A Minibinder Against a DUF952 Domain-Containing Protein

The target is a DUF952 domain-containing protein, and its partner here is a helical minibinder of 84 residues.

Target sequence: MIFHIVALTDWTAAPELPYAPASLDSEGFVHCSADRATALAITEAYYRDTPGTLLTVELDEGALTSEVRREGESGGLYPHVHGPLNRGAVVRVWEVVRTPGTPATWEPWQSGDRRAPHGSEEPGAADFS

Starting binder sequence: SEEIKREIRRAMDEFLDLLERSNDPFEIASLMGRIDDEFSEKDEAFGKVLNEAISELLYYLQGKVSKEELKKFVREKLEEYLRQ

Predicted starting complex, target first:
Amino acid sequence: MIFHIVALTDWTAAPELPYAPASLDSEGFVHCSADRATALAITEAYYRDTPGTLLTVELDEGALTSEVRREGESGGLYPHVHGPLNRGAVVRVWEVVRTPGTPATWEPWQSGDRRAPHGSEEPGAADFS
Amino acid sequence: SEEIKREIRRAMDEFLDLLERSNDPFEIASLMGRIDDEFSEKDEAFGKVLNEAISELLYYLQGKVSKEELKKFVREKLEEYLRQ
């Protein structure tokens, strides 16, 4: 399993399409973590203050249609997905719970949770991990 | 089983050795995560130990516990688990 950290608004902006974060255009790949502990560590380092609902998407690497490479300066510790994430590869979606004064945790994401009904004004999604 | 406990001991000793020789928090987290992937579904009691160890690791990343406090915590939880 590999893991991708993403804002709910970005993940759900075009739910009928494969997920294509801004990192595909700027870097050529999607940032993922190889395990839960690494994904939580990345959350603590870079996502603690991210506004809105934050998700971690758990992916079956073998079900991804885009190439996965373990490359780069970290000695291949981080999987890079060289293309969009097909949603059929999703095994589980976690809500990232960030309580002040405690480590980040994951809870099962329940798709029945609602945001207040507001008109959406979306800037382009920018997301990488 | 005693075989799984021996494998868990070996893996956790490797983690404790990494803590002595590495100051890279993402390298440390990656090894803990590989141990979690390997053993947490095979032994539910050890899965609970790893949840506590990961939480303590995150406190270490926040600067709230020292590396020595993290090592002591992990060693104590491992020994407690192995005594069962």

The site centers on a helical stretch of the target, where Ala37, Leu40, Ala41, Ile42, Ala45 and Tyr46 offer a largely nonpolar surface. The target's charged Arg36 and Glu44 lie along the same stretch, and Pro103 sits in a neighboring loop. The binder meets this site with its second and third helices.

All structures and changes in binding described here are computational predictions, not experimental observations. Each design is compared with the parent sequence, the best one up to that point.

1. Replacing aspartate 36 with serine and glutamine 62 with glutamate makes the design rank far worse. In the parent, binder Asp36 forms a salt bridge with target Arg36, and binder Gln62 hydrogen-bonds to target Glu44. The variant has no reliable bound structure. Losing an ion pair and placing one carboxylate beside another are both plausible causes.

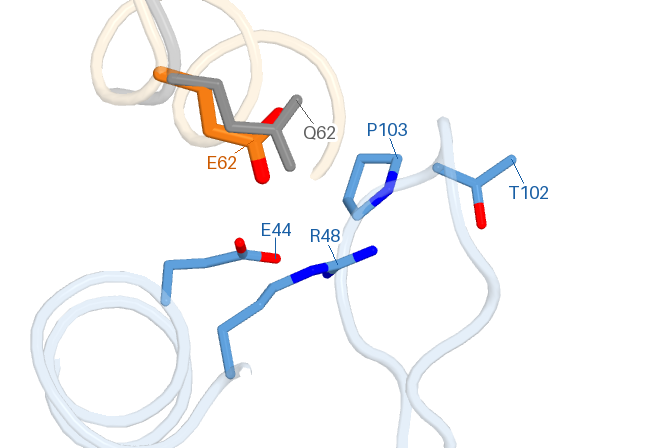
Glutamine 62 to glutamate, overlaid on the parent's pose near target Glu44 and Arg48, with the old side chain gray, the new one orange and target residues blue. Each close-up shows one of several predicted models, with close polar atoms joined by dashes; the description keeps to bonds found in a majority of the models.

2. With serine 30 to glutamine and glycine 33 to glutamine, predicted affinity falls steeply. Both original residues, on the second helix, only graze the target near its Asp35. The calculation cannot place the variant with confidence, perhaps because there is too little room for one or both longer side chains.

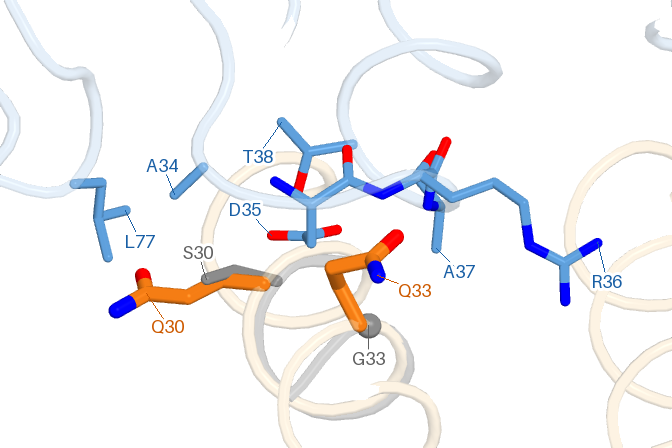
Serine 30 to glutamine and glycine 33 to glutamine, overlaid on the parent's pose near target Asp35, Ala37 and Thr38.

3. Aspartate 13 to glutamate and asparagine 51 to aspartate leave the ranking essentially unchanged. Position 13, on the first helix, has no lasting target contact. At position 51, on the third, a hydrogen bond to target Arg36 becomes a salt bridge. The cost of desolvating a new charge may offset its attraction.

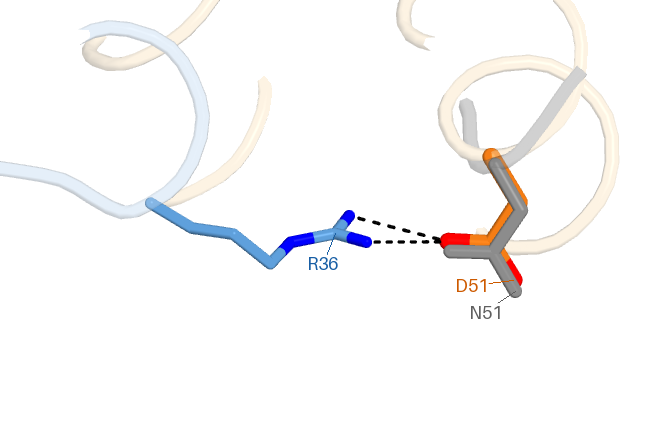
Asparagine 51 to aspartate, beside target Arg36.

4. Serine 30 to histidine with lysine 64 to tyrosine is neither favored nor disfavored by the calculation. Both original residues make only glancing contacts. Binder His30 now hydrogen-bonds to target Asp35 and rests against target Leu77, while Tyr64, in a binder loop, lies on target Gly101. The added contacts bring no net gain, but show that position 30 can accept a larger residue.

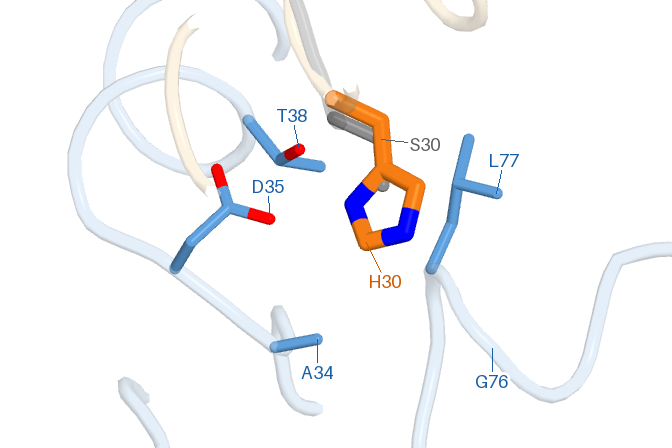
Serine 30 to histidine, near target Asp35, Thr38 and Leu77.

5. After aspartate 37 to valine and tyrosine 59 to leucine, predicted affinity holds about level. Binder position 37 only skims target Asp35 in either form. Leucine at 59 covers target Pro103 as tyrosine does, suggesting that this contact needs nonpolar surface but no aromatic ring. The starting sequence remains the parent.

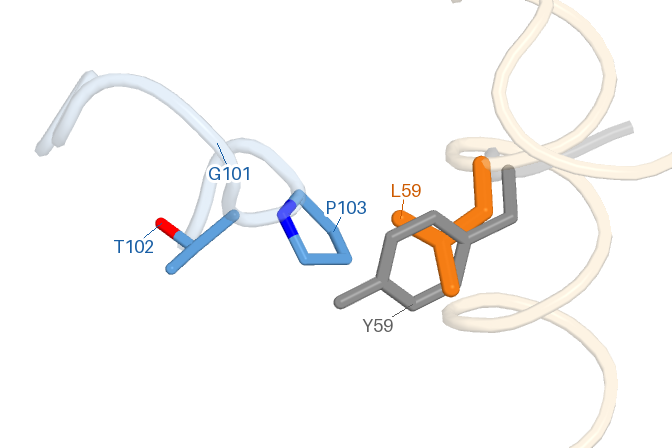
Tyrosine 59 to leucine, beside target Pro103.

6. The design carrying phenylalanine 26 to leucine and leucine 58 to valine ranks far worse. In the parent, binder Phe26 nestles among target Ala41, Ile42, Ala45 and Tyr46, and binder Leu58 spans target Leu40, Glu44 and Pro103. No dependable complex emerges. Both replacements remove nonpolar bulk, and their effects cannot be separated here.

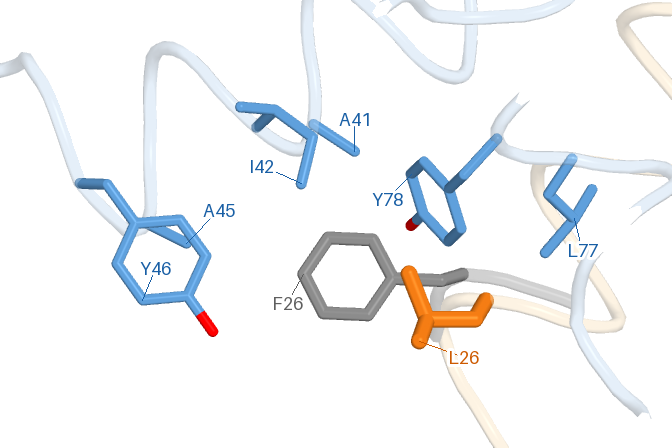
Phenylalanine 26 to leucine, among target Ala41, Ile42, Ala45 and Tyr46.

7. Serine 55 to alanine raises predicted affinity. This third-helix position just brushes target Pro103 before and after, so the contacts do not explain the gain. Alanine's greater helix propensity, or the removal of a hydroxyl near a nonpolar ring, may be responsible. This design becomes the parent sequence.

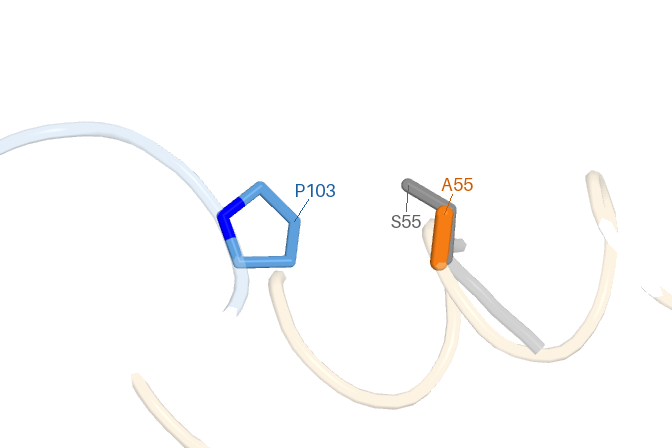
Serine 55 to alanine, near target Pro103.

8. Leucine 58 to isoleucine together with glutamine 62 to leucine is strongly disfavored by the calculation. The parent's Gln62 hydrogen-bonds to target Glu44 and the backbone of target Thr102, which a leucine side chain cannot do. Isoleucine keeps the volume of Leu58 but branches closer to the backbone, and may fit poorly against target Leu40 and Pro103. The variant's placement is uncertain, and either replacement could be the cause.

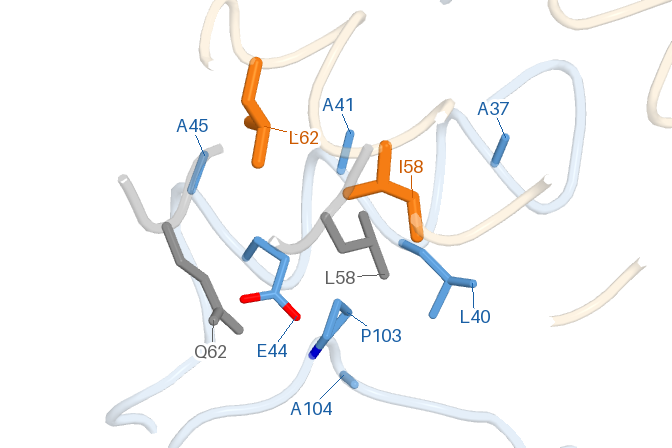
Leucine 58 to isoleucine and glutamine 62 to leucine, near target Leu40, Glu44 and Pro103.

9. With leucine 61 to valine and lysine 72 to asparagine, the design ranks better. Binder Leu61 lies against target Ala41, whereas Val61 meets target Glu44 and Ala45. Binder Leu58 now reaches Ala41, and binder Ser30 gains a backbone hydrogen bond with target Thr38. The shorter side chain may let the helices settle closer, although position 72, on the fourth helix and without sustained target contact, could contribute indirectly. Both replacements pass into the parent sequence.

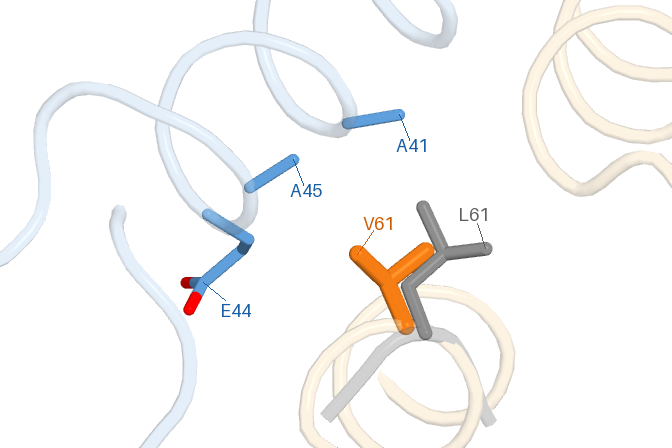
Leucine 61 to valine, beside target Ala41, Glu44 and Ala45.

10. Alanine 55 to valine makes little difference to predicted affinity. Valine is still only in light contact with target Pro103, although binder Gln62 and Lys64 pick up hydrogen bonds to the backbone of that target loop. Since valine is a poorer helix former yet does about as well, nonpolar character may be what suits this position. The parent keeps Ala55.

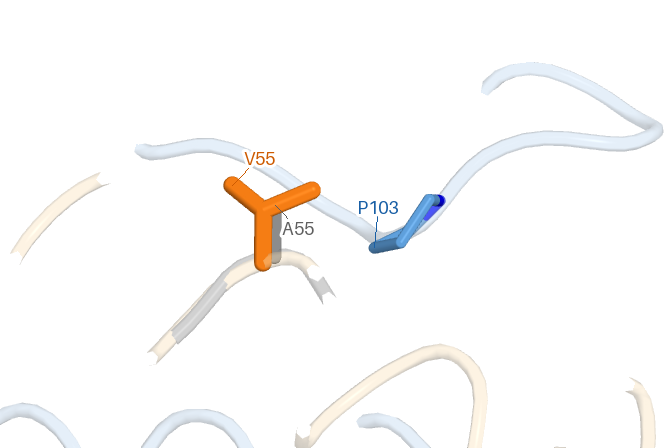
Alanine 55 to valine, near target Pro103.

11. Predicted affinity is far lower with phenylalanine 26 to asparagine. A small polar amide takes the place of the ring that covers target Ala41, Ile42, Ala45 and Tyr46, and no convincing bound arrangement remains. As a lone replacement, it ties the loss to position 26, most likely through forfeited hydrophobic burial.

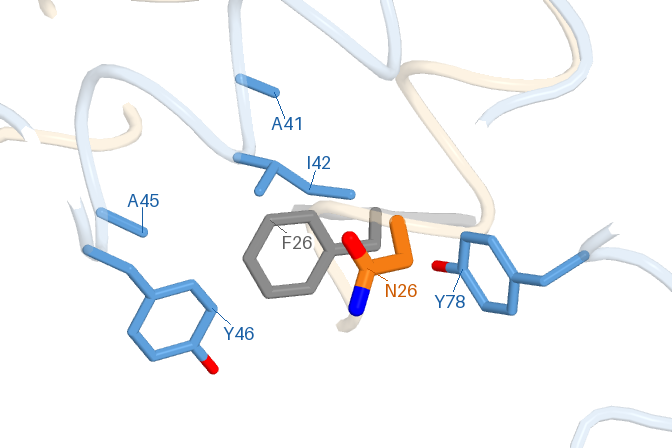
Phenylalanine 26 to asparagine, overlaid on the parent's pose among target Ala41, Ile42, Ala45 and Tyr46.

12. The calculation heavily disfavors leucine 58 to glutamate combined with tyrosine 59 to phenylalanine. The parent's Leu58 contacts target Leu40, Ala41, Glu44 and Pro103, and its Tyr59 also rests on Pro103. The variant's binding mode is unresolved. Because position 59 tolerates leucine in design 5, suspicion falls on the carboxylate introduced among nonpolar groups and beside Glu44.

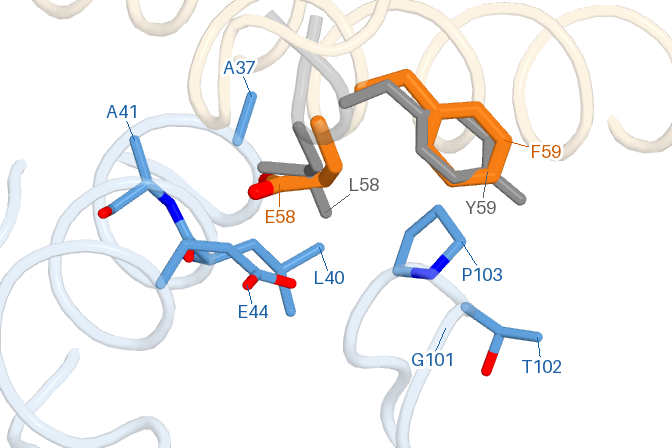
Leucine 58 to glutamate and tyrosine 59 to phenylalanine, near target Leu40, Ala41, Glu44 and Pro103.

13. Phenylalanine 26 to leucine, paired with serine 30 to asparagine, ranks worse. Binder Leu26 retains target Ala41 and Ile42 but gives up Ala45 and Tyr46. Binder Asn30 preserves the backbone hydrogen bond with target Thr38, so incomplete coverage of the nonpolar patch is the likelier explanation.

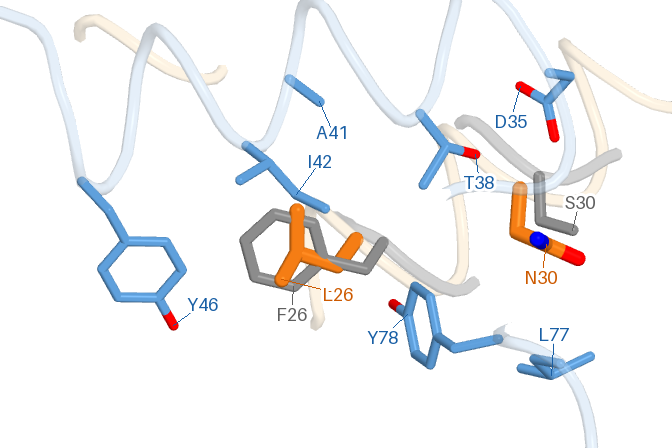
Phenylalanine 26 to leucine and serine 30 to asparagine, near target Thr38, Ala41, Ile42 and Tyr46.

14. On changing isoleucine 54 to tyrosine, predicted affinity falls sharply. The parent's Ile54, on the third helix, sits against the methyl group of target Ala37. With tyrosine, the calculation finds no trustworthy complex. A target alanine allows close approach, and a long, rigid ring probably does not fit the space.

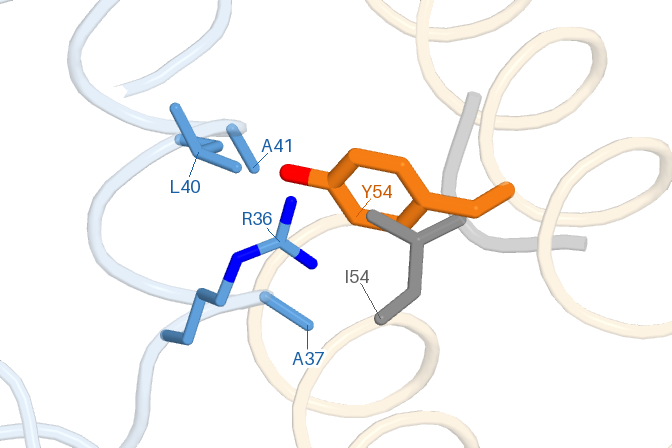
Isoleucine 54 to tyrosine, near target Ala37, Leu40 and Ala41.

15. Phenylalanine 26 to glutamate with valine 61 to leucine ranks far worse. The ring over target Ala41, Ile42, Ala45 and Tyr46 gives way to a charge, the valine against target Glu44 and Ala45 is lengthened, and the docking becomes indeterminate. Earlier parents accommodate Leu61, so the glutamate probably accounts for most of the loss.

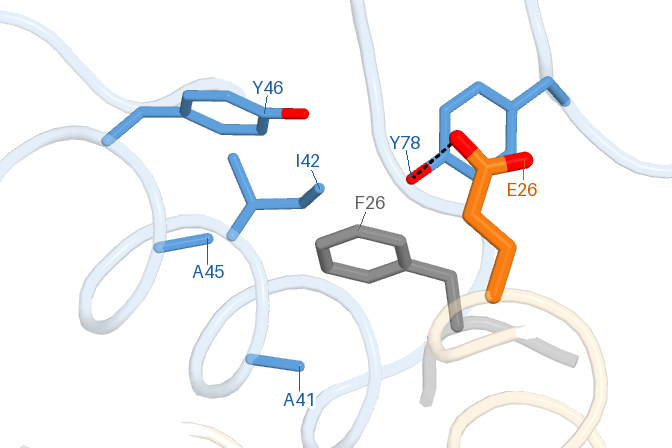
Phenylalanine 26 to glutamate, among target Ala41, Ile42, Ala45 and Tyr46.

16. Alanine 53 to leucine and glutamine 62 to arginine are together favored by the calculation. Position 53, on the third helix, has no persistent target contact. Where Gln62 hydrogen-bonds to target Glu44, Arg62 forms a salt bridge and also bonds to that residue's backbone. It lies along target Arg48 as well, despite their like charges. Binder Glu27 and Met32 gain contact with target Gly75 and Ala37, respectively, while binder Val61 eases away from target Ala45. The ion pair is a plausible source of the gain, though its effect is not isolated. Both replacements enter the parent sequence.

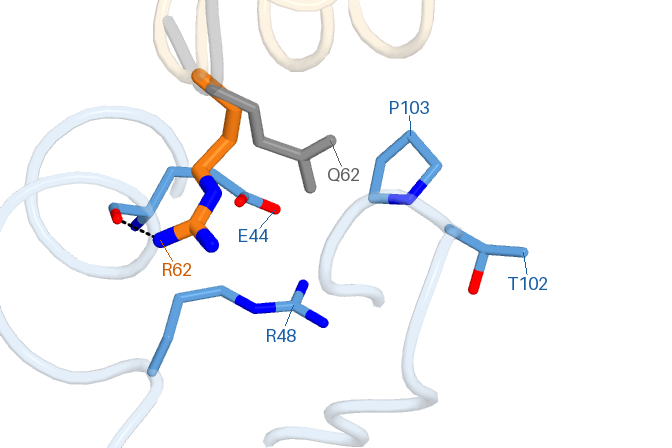
Glutamine 62 to arginine, beside target Glu44 and Arg48.

17. With phenylalanine 26 to isoleucine and arginine 62 to tyrosine, predicted affinity is much lower. Binder Ile26 holds target Ala41 and Ile42 but exchanges Ala45 and Tyr46 for Tyr78. Binder Tyr62 abandons target Glu44, staying against Arg48 and engaging Gly101 and Thr102. Binder Asp36 and Asn51 both lose target Arg36, and binder Asp37 approaches the like charge of target Asp35. The interface appears to shift, sacrificing both salt bridges.

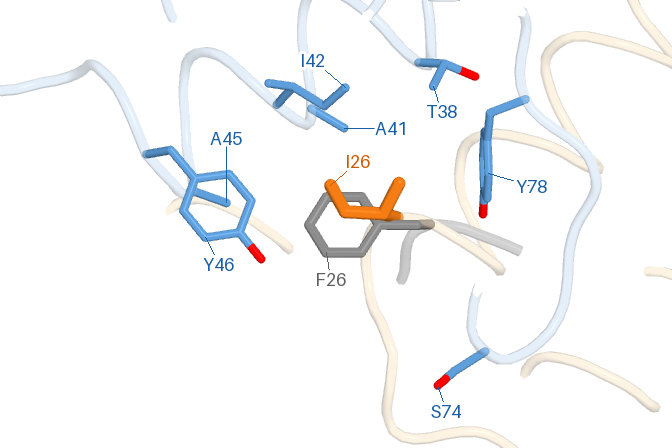
Phenylalanine 26 to isoleucine, near target Ala41, Ile42, Tyr46 and Tyr78.

18. The design with phenylalanine 26 to glycine and valine 61 to alanine ranks far worse, and no credible bound structure is obtained. The parent's Val61 only grazes target Ala41, Glu44 and Ala45, so trimming it is presumably the lesser change. Glycine leaves the patch under binder Phe26 bare and may also loosen the second helix.

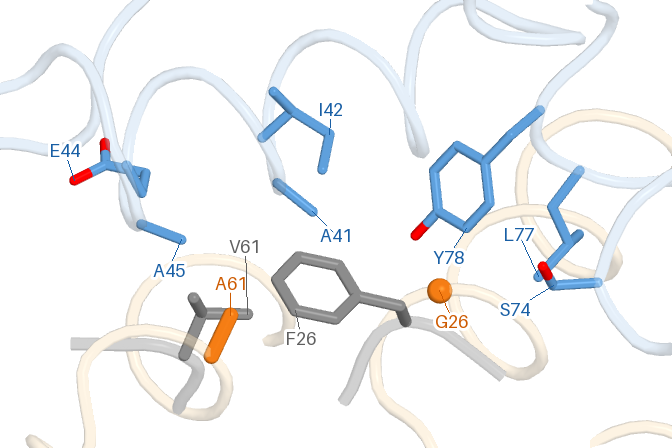
Phenylalanine 26 to glycine and valine 61 to alanine, near target Ala41, Ile42, Glu44 and Ala45.

19. Predicted affinity falls a long way with phenylalanine 26 to valine and aspartate 36 to glutamate. Binder Val26 reaches target Ile42 and Tyr78 but misses Ala41, Ala45 and Tyr46. Binder Glu36 maintains the salt bridge with target Arg36, although binder Asn51 loses its hydrogen bond there and binder Met32 leaves target Ala37. Valine seems too small to stand in for the ring, and the longer acid may add to the disturbance.

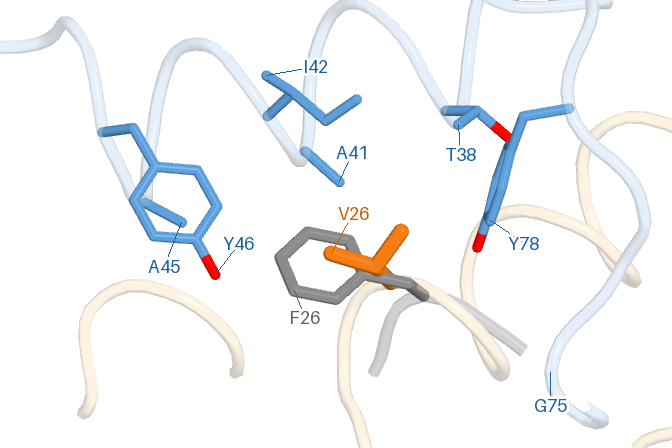
Phenylalanine 26 to valine, near target Ile42, Tyr46 and Tyr78.

The best sequence is design 16, which ranks far better than the start and has a confidently predicted interface. It carries alanine 53 to leucine, serine 55 to alanine, leucine 61 to valine, glutamine 62 to arginine and lysine 72 to asparagine.

Final binder sequence: SEEIKREIRRAMDEFLDLLERSNDPFEIASLMGRIDDEFSEKDEAFGKVLNELIAELLYYVRGKVSKEELKNFVREKLEEYLRQ

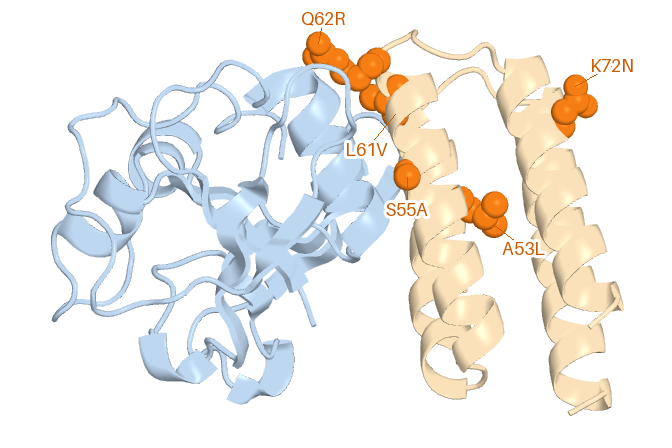
The final complex, with the target pale blue, the binder pale orange and side chains that differ from the start as orange spheres.

The predictions favor a binder with a closely fitted nonpolar center. They prefer phenylalanine at 26, covering target Ala41, Ile42, Ala45 and Tyr46; every design with a smaller or polar residue there ranks worse, though only asparagine is tested alone. They also favor isoleucine at 54 against target Ala37 and, on the evidence of paired replacements, leucine at 58 across target Leu40, Ala41, Glu44 and Pro103. Compact nonpolar residues suit positions 55 and 61, while 59 accepts tyrosine or leucine.

Around this center, the predictions favor complementary polar groups: an acid at binder position 36 and asparagine or aspartate at 51 for target Arg36, and arginine at 62 for target Glu44. They argue against shrinking residue 26, putting a bulky ring at 54, enlarging 30 and 33 together, placing charge in the nonpolar center, or leaving Glu44 without a hydrogen-bond donor.